The target is a bacterial DUF2442 domain-containing protein, possibly a single domain of it. Its site is a face of β-strands with flanking loops, and the binder is an antibody Fv.

Target sequence: MNPRVKSVVPNKDFTLTVTFTNGEIGVLDMKPYLEIGIFKELKNWSLFSTVKPFMGTVQWIHDQDLCPDTVYLESSKLNLSGLAKTPGV

Starting design: VH: QVQLQQSGPRLVRPSQTLSLTCAISGDSASNSYLVQSWIRQSPSRGLEWLGRTYPNDDGKNDYAVSVKSRITVNPDTSRNQFTLQLNSVTPEDTALYYCARALLLSDGGYYIFFYWGQGTLVTVSS VL: QSALTQPASVSGSPGQSITISCTGTSSDVGYSDYVSWYQQHPDKAPKVLLYEVSLQFSGVSSRFSGSKSGNTASLTISGLQAEDQADYHCSSLTDSGLEVFGGGTKLTVL

Predicted starting complex, target first:
Amino acid sequence: MNPRVKSVVPNKDFTLTVTFTNGEIGVLDMKPYLEIGIFKELKNWSLFSTVKPFMGTVQWIHDQDLCPDTVYLESSKLNLSGLAKTPGV
Amino acid sequence: QVQLQQSGPRLVRPSQTLSLTCAISGDSASNSYLVQSWIRQSPSRGLEWLGRTYPNDDGKNDYAVSVKSRITVNPDTSRNQFTLQLNSVTPEDTALYYCARALLLSDGGYYIFFYWGQGTLVTVSS
Amino acid sequence: QSALTQPASVSGSPGQSITISCTGTSSDVGYSDYVSWYQQHPDKAPKVLLYEVSLQFSGVSSRFSGSKSGNTASLTISGLQAEDQADYHCSSLTDSGLEVFGGGTKLTVL
Repeated sequence: MNPRVKSVVPNKDFTLTVTFTNGEIGVLDMKPYLEIGIFKELKNWSLFSTVKPFMGTVQWIHDQDLCPDTVYLESSKLNLSGLAKTPGV
Repeated sequence: QVQLQQSGPRLVRPSQTLSLTCAISGDSASNSYLVQSWIRQSPSRGLEWLGRTYPNDDGKNDYAVSVKSRITVNPDTSRNQFTLQLNSVTPEDTALYYCARALLLSDGGYYIFFYWGQGTLVTVSS
Repeated sequence: QSALTQPASVSGSPGQSITISCTGTSSDVGYSDYVSWYQQHPDKAPKVLLYEVSLQFSGVSSRFSGSKSGNTASLTISGLQAEDQADYHCSSLTDSGLEVFGGGTKLTVL
């Protein structure tokens, strides 16, 4: 079972810094999602910055959310010196 | 491989300005989610966070109350580095100075200092 | 003078468990679960072990565990090894949004 989201911080470049229940820290690039349906409005920073942890994933104020596995698998994980180029293998 | 390489003088006279540089290789200093920080260590006070700068949020800096009137931390993204300036130093500013990269993990200001430079021992004396 | 109180030293034998305490106030350790632990070997920079009281940073052994009760956070090291001999520092977010550190604890492995 993949780790679940414990905390989230939105960044001004429309990425999310995410901590997971196993202690991993990752950065999820939300920019590709901002071209899709209900996520399009999140290009507005005031809406993007409403993100909170919810049910093991992240959710924005108008109920936009992602699959918890998507958040984990697509986040670039932080190692001892910085972010890995390849998302969590 | 990311590296933080510190440079600057090892001896500074009282009342002068201490200036240190932290050069970043293997990653960009202008990363939006990493915060550039300075921390010092002395036998009498242990570890002491001094300040941080936000390279992608110009004009935003946070400084420790104990040094706020004397400190400046600046990004220098064109050289992929950041700097510390501490004015009007006294012998009590003698310490091992570290630059460090930090991540914000909570909107309330919770950081972890996950990667550190090699340290620069600065002595303040005549 | 450090804001958080740690014992100056602790010792243990290989294979045993030890606990290092970090005591603050309701304005820091007691304020939130934003407490971190750093390990520092001689002549080396600190490295993060735990954050948010109990979460192991990437690559940190599960032999390092953390807990908190009231104004006191604790780092427990089980299965002590010679390489665990180091200084250990706690830190906490304060209610003013700043970080404070403990004075550090020297661990000796006998």

All structures and effects on binding are computed estimates, presumably reasonable but not measured. Numbering is sequential along each chain. Binder residues are labelled heavy or light, and all others belong to the target. Each variant is compared with its parent sequence, the best design up to that point.

The first variant combines heavy Ser32→Tyr and light Leu55→Asn. The serine hydrogen-bonds to target Asp13, and the leucine rests against Lys6. Predicted binding stays level. The tyrosine lies against Lys12 and Asp13 and the asparagine hydrogen-bonds to Lys6, perhaps an even exchange of polar and packing contacts.

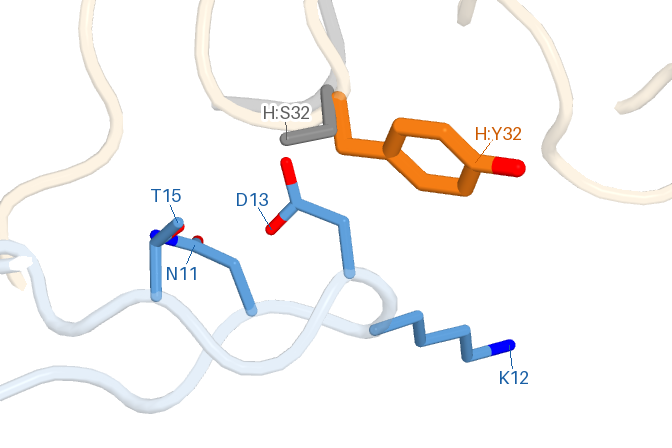
Heavy Ser32→Tyr near target Lys12 and Asp13, with the old side chain gray, the new one orange and target residues blue. The close-ups each come from a single predicted structure, whose polar contacts are dashed; the description keeps to bonds found in a majority of the models.

Heavy Leu103→Met comes with light Tyr51→Glu. The leucine touches Thr17, Ile25 and Leu78; the framework tyrosine covers Thr19, Gly23 and Ile25 and hydrogen-bonds to the Gly23 backbone. The change decreases predicted affinity. No reliable pose emerges, possibly because a carboxylate suits this largely nonpolar patch poorly, though either edit could be responsible.

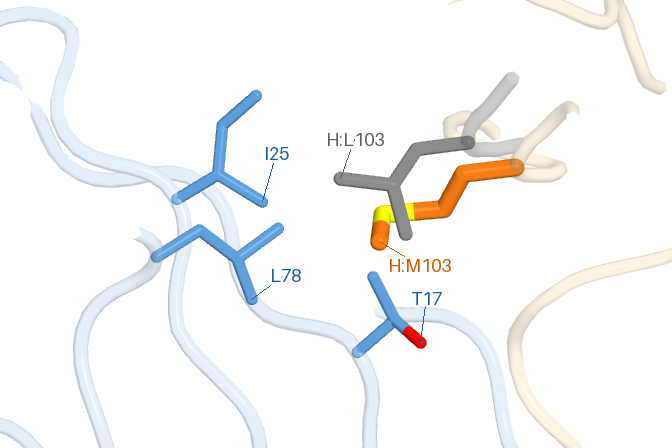
Heavy Leu103→Met near target Thr17, Ile25 and Leu78.

In CDR-L2, light Glu52→Asp shortens a salt-bridge partner of Lys6, and light Phe57→Leu replaces a ring lying across Ile25, Leu78 and Leu80. The pair renders the modelled binder far stickier and becomes the parent sequence. The salt bridge persists and the leucine touches only Ile25, while heavy Leu105 gains a backbone hydrogen bond to Ser7 and light Lys47 meets Leu80. Smaller side chains may let the Fv seat more closely.

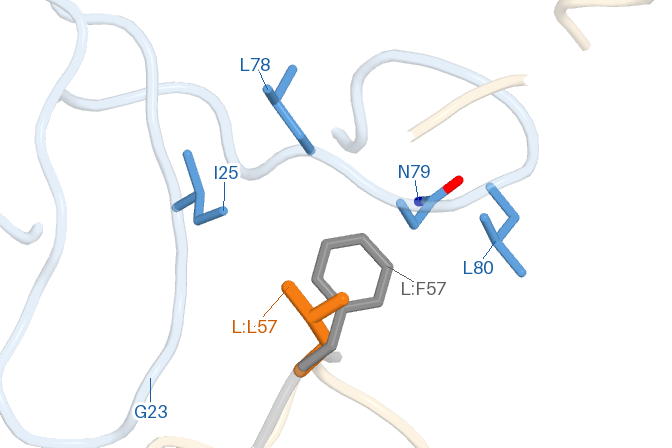
Light Phe57→Leu near target Ile25, Leu78 and Leu80.

Heavy Phe114→Ile alters a CDR-H3 contact with Leu78, Asn79 and Leu80. Binding is expected to stay level. Isoleucine keeps only Leu78, suggesting that this hydrophobic contact suffices.

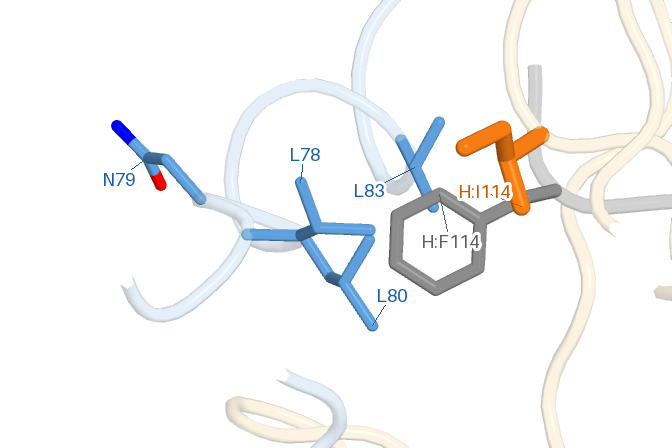
Heavy Phe114→Ile near target Leu78, Asn79 and Leu80.

Heavy Asn56→Tyr, at a CDR-H2 position with no consistent contact, accompanies light Asp52→Glu at the Lys6 salt bridge. The change does not appreciably alter computed affinity. The tyrosine reaches Lys12 and Asp13, and glutamate keeps the bridge. Either acid seems acceptable, which points to light Leu57 as the likelier source of the earlier gain.

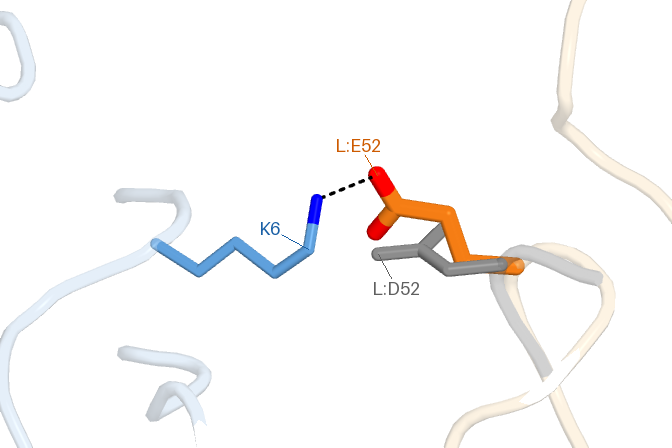
Light Asp52→Glu near target Lys6.

Heavy Leu105→Glu and light Leu55→Asp replace leucines that touch Thr19 and Ile25, and Lys6 and Gly23, respectively. They render the modelled binder far less sticky. The complex has no dependable pose, plausibly because burying charges where leucines sat is costly.

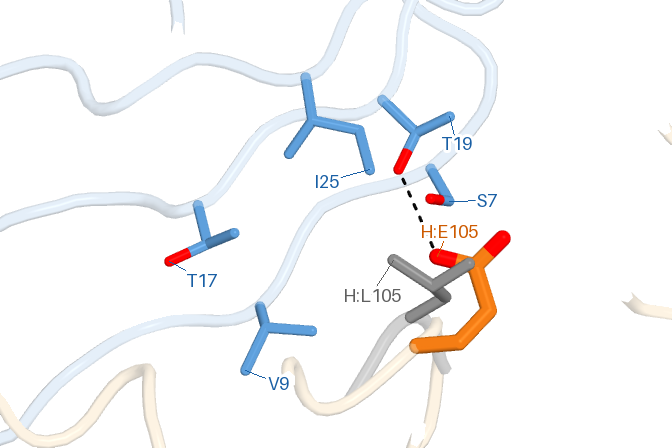
Heavy Leu105→Glu near target Ser7, Thr19 and Ile25.

Heavy Tyr33→Ser removes a CDR-H1 ring from Val27, and light Tyr51→Gln removes another from Thr19, Gly23 and Ile25. Predicted binding drops sharply. The Fv again cannot be placed reliably; the smaller polar side chains probably cannot replace the aromatic surface.

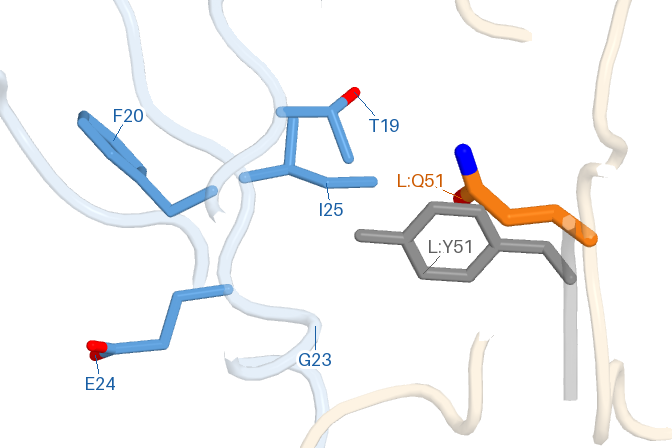
Light Tyr51→Gln near target Thr19, Gly23 and Ile25.

Light Leu55→Tyr enlarges the side chain against Lys6 and Gly23. The edit leaves predicted affinity about the same. Tyrosine keeps both contacts, so the position appears to have room for a ring.

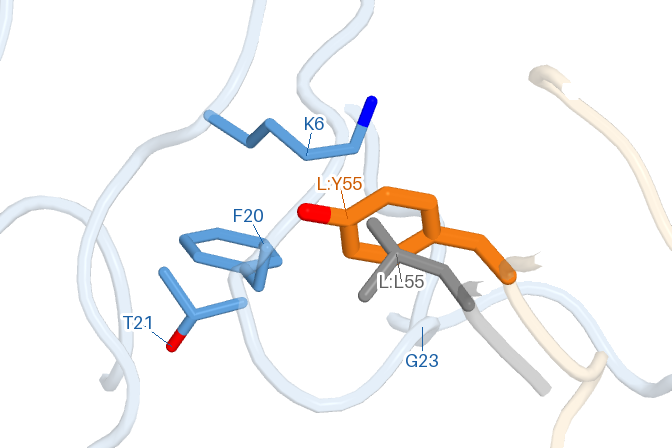
Light Leu55→Tyr near target Lys6 and Gly23.

Heavy Asp107→Thr changes a CDR-H3 residue that only grazes Val9. It makes the modelled binder stickier and joins the parent sequence. Threonine settles against Val9, where a neutral side chain with a methyl group probably fits better than a carboxylate.

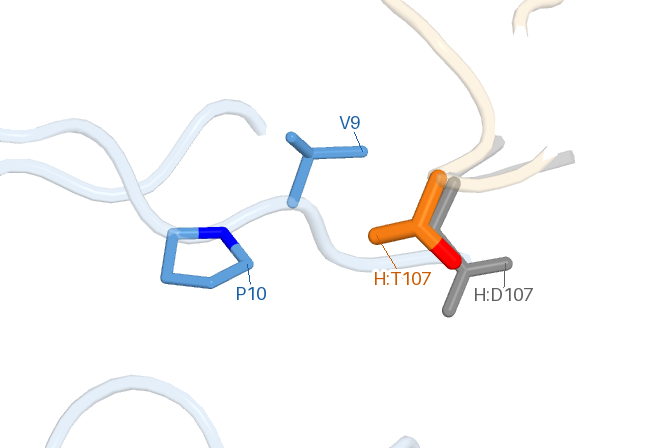
Heavy Asp107→Thr near target Val9 and Pro10.

Heavy Asn56→Tyr now appears alone, replacing an asparagine with no lasting target contact. Computed binding stays level. The ring meets Lys12 and Asp13, but contact with these charged loop residues apparently adds little.

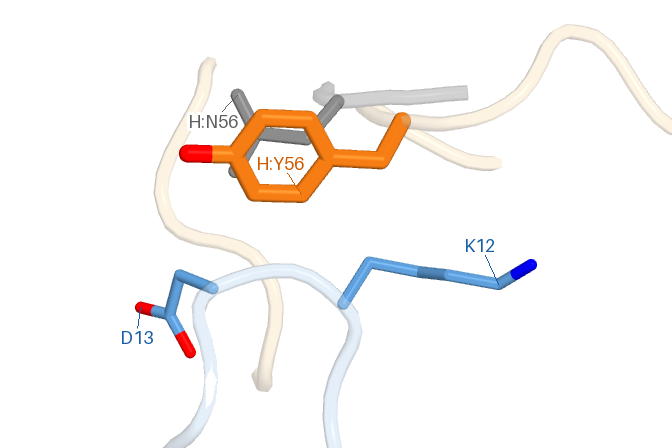
Heavy Asn56→Tyr near target Lys12 and Asp13.

The next variant pairs heavy Asn56→Tyr with light Gln56→Arg, whose glutamine just brushes Asn22 and Gly23. The change has little effect on expected affinity. The tyrosine touches Lys12, and the arginine remains as peripheral as the glutamine, with no salt bridge for its charge.

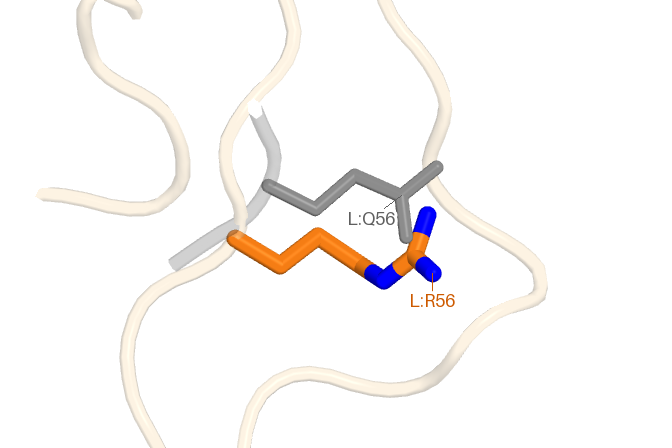
Light Gln56→Arg, with no target residue close enough to draw.

Light Ser58→Ile replaces a serine in marginal contact with Glu24. The modelled binder is no more or less sticky. Isoleucine leans on Glu24, though an acidic side chain presumably offers it little hydrophobic reward.

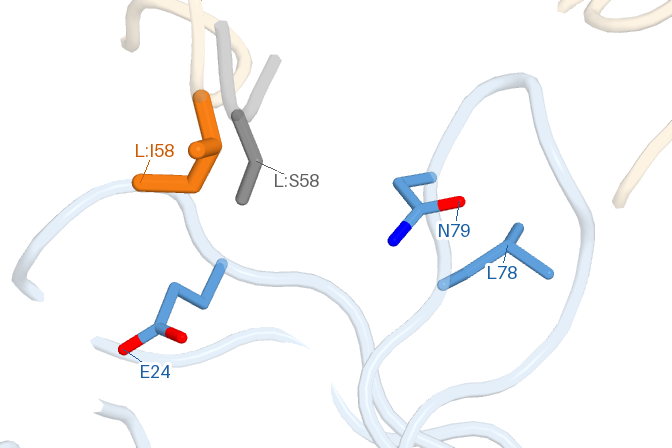
Light Ser58→Ile near target Glu24, Leu78 and Asn79.

Light Leu57→Trp and light Ser58→Tyr enlarge neighbours that touch Ile25 and skim Glu24, respectively. Predicted binding drops steeply. Both rings contact Ile25 and Leu80, and the tyrosine hydrogen-bonds to the Ile25 and Leu78 backbones. However, the pose shifts: light Tyr51 loses Thr19 and Ile25, and heavy Phe114 loses Leu78. The added bulk seems to displace contacts worth more than those it creates.

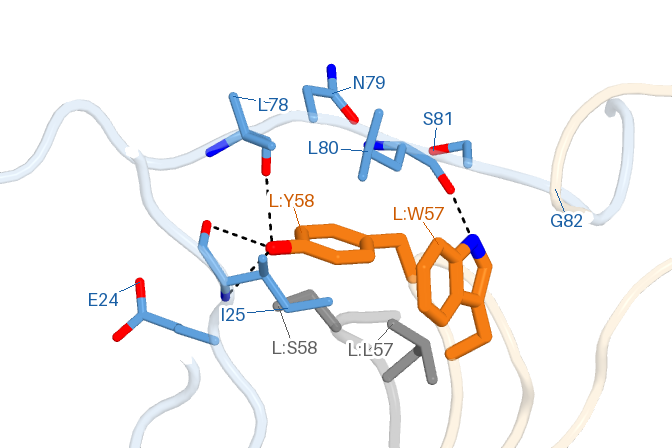
Light Leu57→Trp and light Ser58→Tyr near target Ile25, Leu78 and Leu80.

Heavy Tyr33→Val and heavy Phe114→Lys replace one ring on Val27 and another on Leu78 and Leu80. The change greatly decreases computed affinity. Valine retains Val27, but lysine scarcely reaches Leu78, and the Fv moves, pulling heavy Leu103 off Ile25. Lost aromatic surface and a charge beside leucines may both contribute.

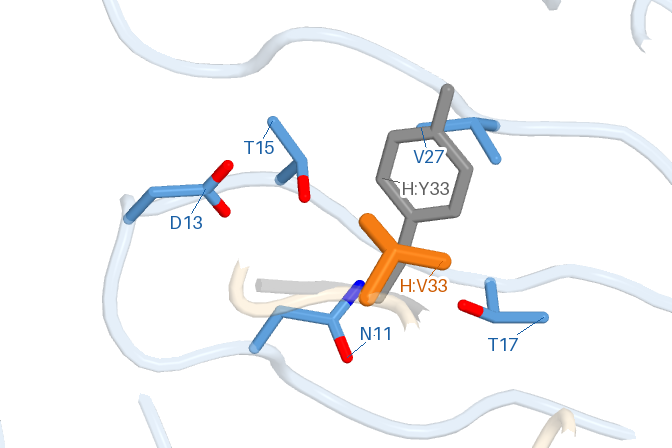
Heavy Tyr33→Val near target Thr15, Thr17 and Val27.

Heavy Tyr33→Ile, at the Val27 contact, comes with light Leu55→Tyr, at Lys6 and Gly23. Together they render the modelled binder far less sticky. Both keep their partners, adding Asn11 and Thr21 respectively, but heavy Leu103 loses Leu78 and heavy Phe114 loses Leu80. Because the light edit alone is neutral in an earlier parent sequence, losing heavy Tyr33 is the likelier cause.

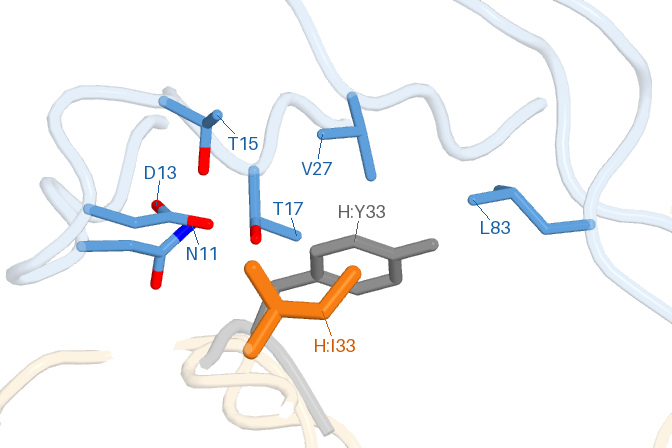
Heavy Tyr33→Ile near target Asn11 and Val27.

Heavy Asn56→Tyr and heavy Gly108→Asp alter two residues without stable target contacts. Predicted binding rises, and both edits enter the parent sequence. The tyrosine again meets Lys12 and Asp13, the aspartate finds no regular partner, and heavy Thr107 loses Val9. Since the tyrosine alone is neutral, the aspartate appears to matter, by itself or in combination, but the contacts do not explain how.

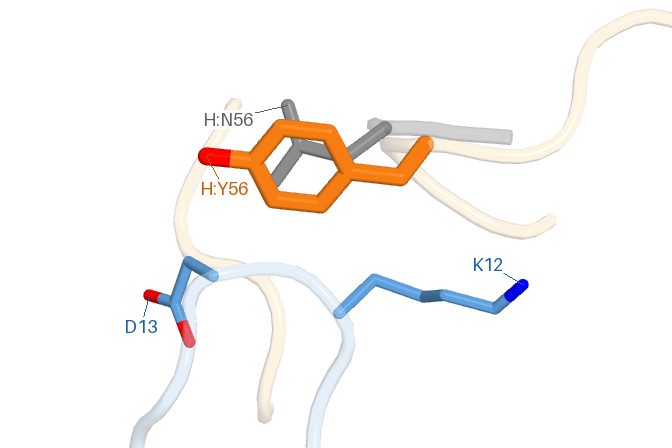
Heavy Asn56→Tyr beside target Lys12 and Asp13.

Heavy Ser32→Arg replaces the hydrogen-bond partner of Asp13, and light Tyr51→Ala removes the ring over Thr19, Gly23 and Ile25. The change greatly decreases expected affinity. Arginine forms a salt bridge with Asp13, but alanine makes no sustained contact, and the pose shifts. Loss of the ring is a plausible cause, since every variant lacking it fares worse, although each carries a second edit.

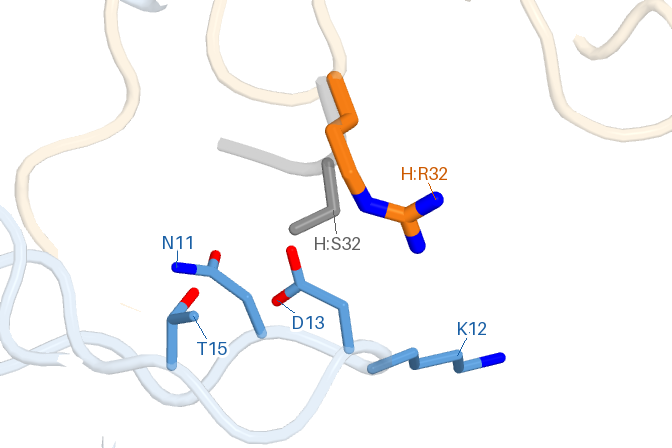
Heavy Ser32→Arg near target Lys12 and Asp13.

The best design overall carries light Glu52→Asp, light Phe57→Leu, heavy Asn56→Tyr, heavy Asp107→Thr and heavy Gly108→Asp. Its interface is modelled with confidence, and it is predicted to bind far better than the starting design.

Final design: VH: QVQLQQSGPRLVRPSQTLSLTCAISGDSASNSYLVQSWIRQSPSRGLEWLGRTYPYDDGKNDYAVSVKSRITVNPDTSRNQFTLQLNSVTPEDTALYYCARALLLSTDGYYIFFYWGQGTLVTVSS VL: QSALTQPASVSGSPGQSITISCTGTSSDVGYSDYVSWYQQHPDKAPKVLLYDVSLQLSGVSSRFSGSKSGNTASLTISGLQAEDQADYHCSSLTDSGLEVFGGGTKLTVL

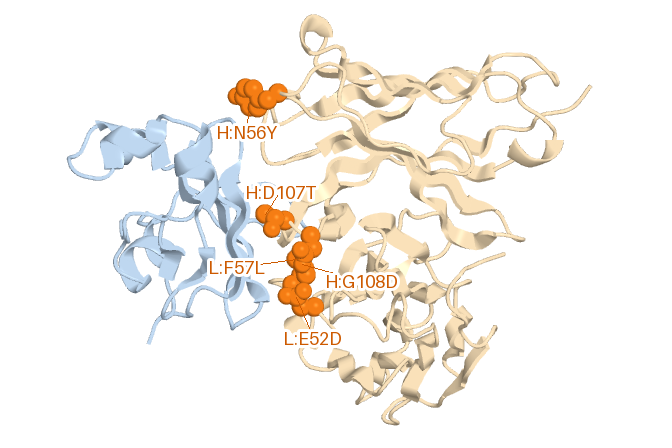
The final complex, with the target pale blue, the binder pale orange and side chains that differ from the start as orange spheres.

The predictions favor a hydrophobic and aromatic surface over target Ile25, Val27, Leu78 and Leu80. Light Tyr51 and heavy Tyr33 supply rings, heavy Leu103 and heavy Leu105 cover Ile25, and heavy Leu104 covers Val9. Heavy position 114 accepts phenylalanine or isoleucine against Leu78, while light position 57 appears best served by a modestly sized leucine.

Around this core, they favor an acid at light position 52 for Lys6 and threonine over aspartate at heavy position 107. Heavy Tyr56 and heavy Asp108 are favored as a pair. Heavy Ser32 provides a hydrogen bond to Asp13, and light position 55 accepts leucine or tyrosine. The changes to avoid, all seen in paired edits, are placing charges at the hydrophobic contacts, shrinking either core tyrosine, and crowding light positions 57 and 58 with large rings.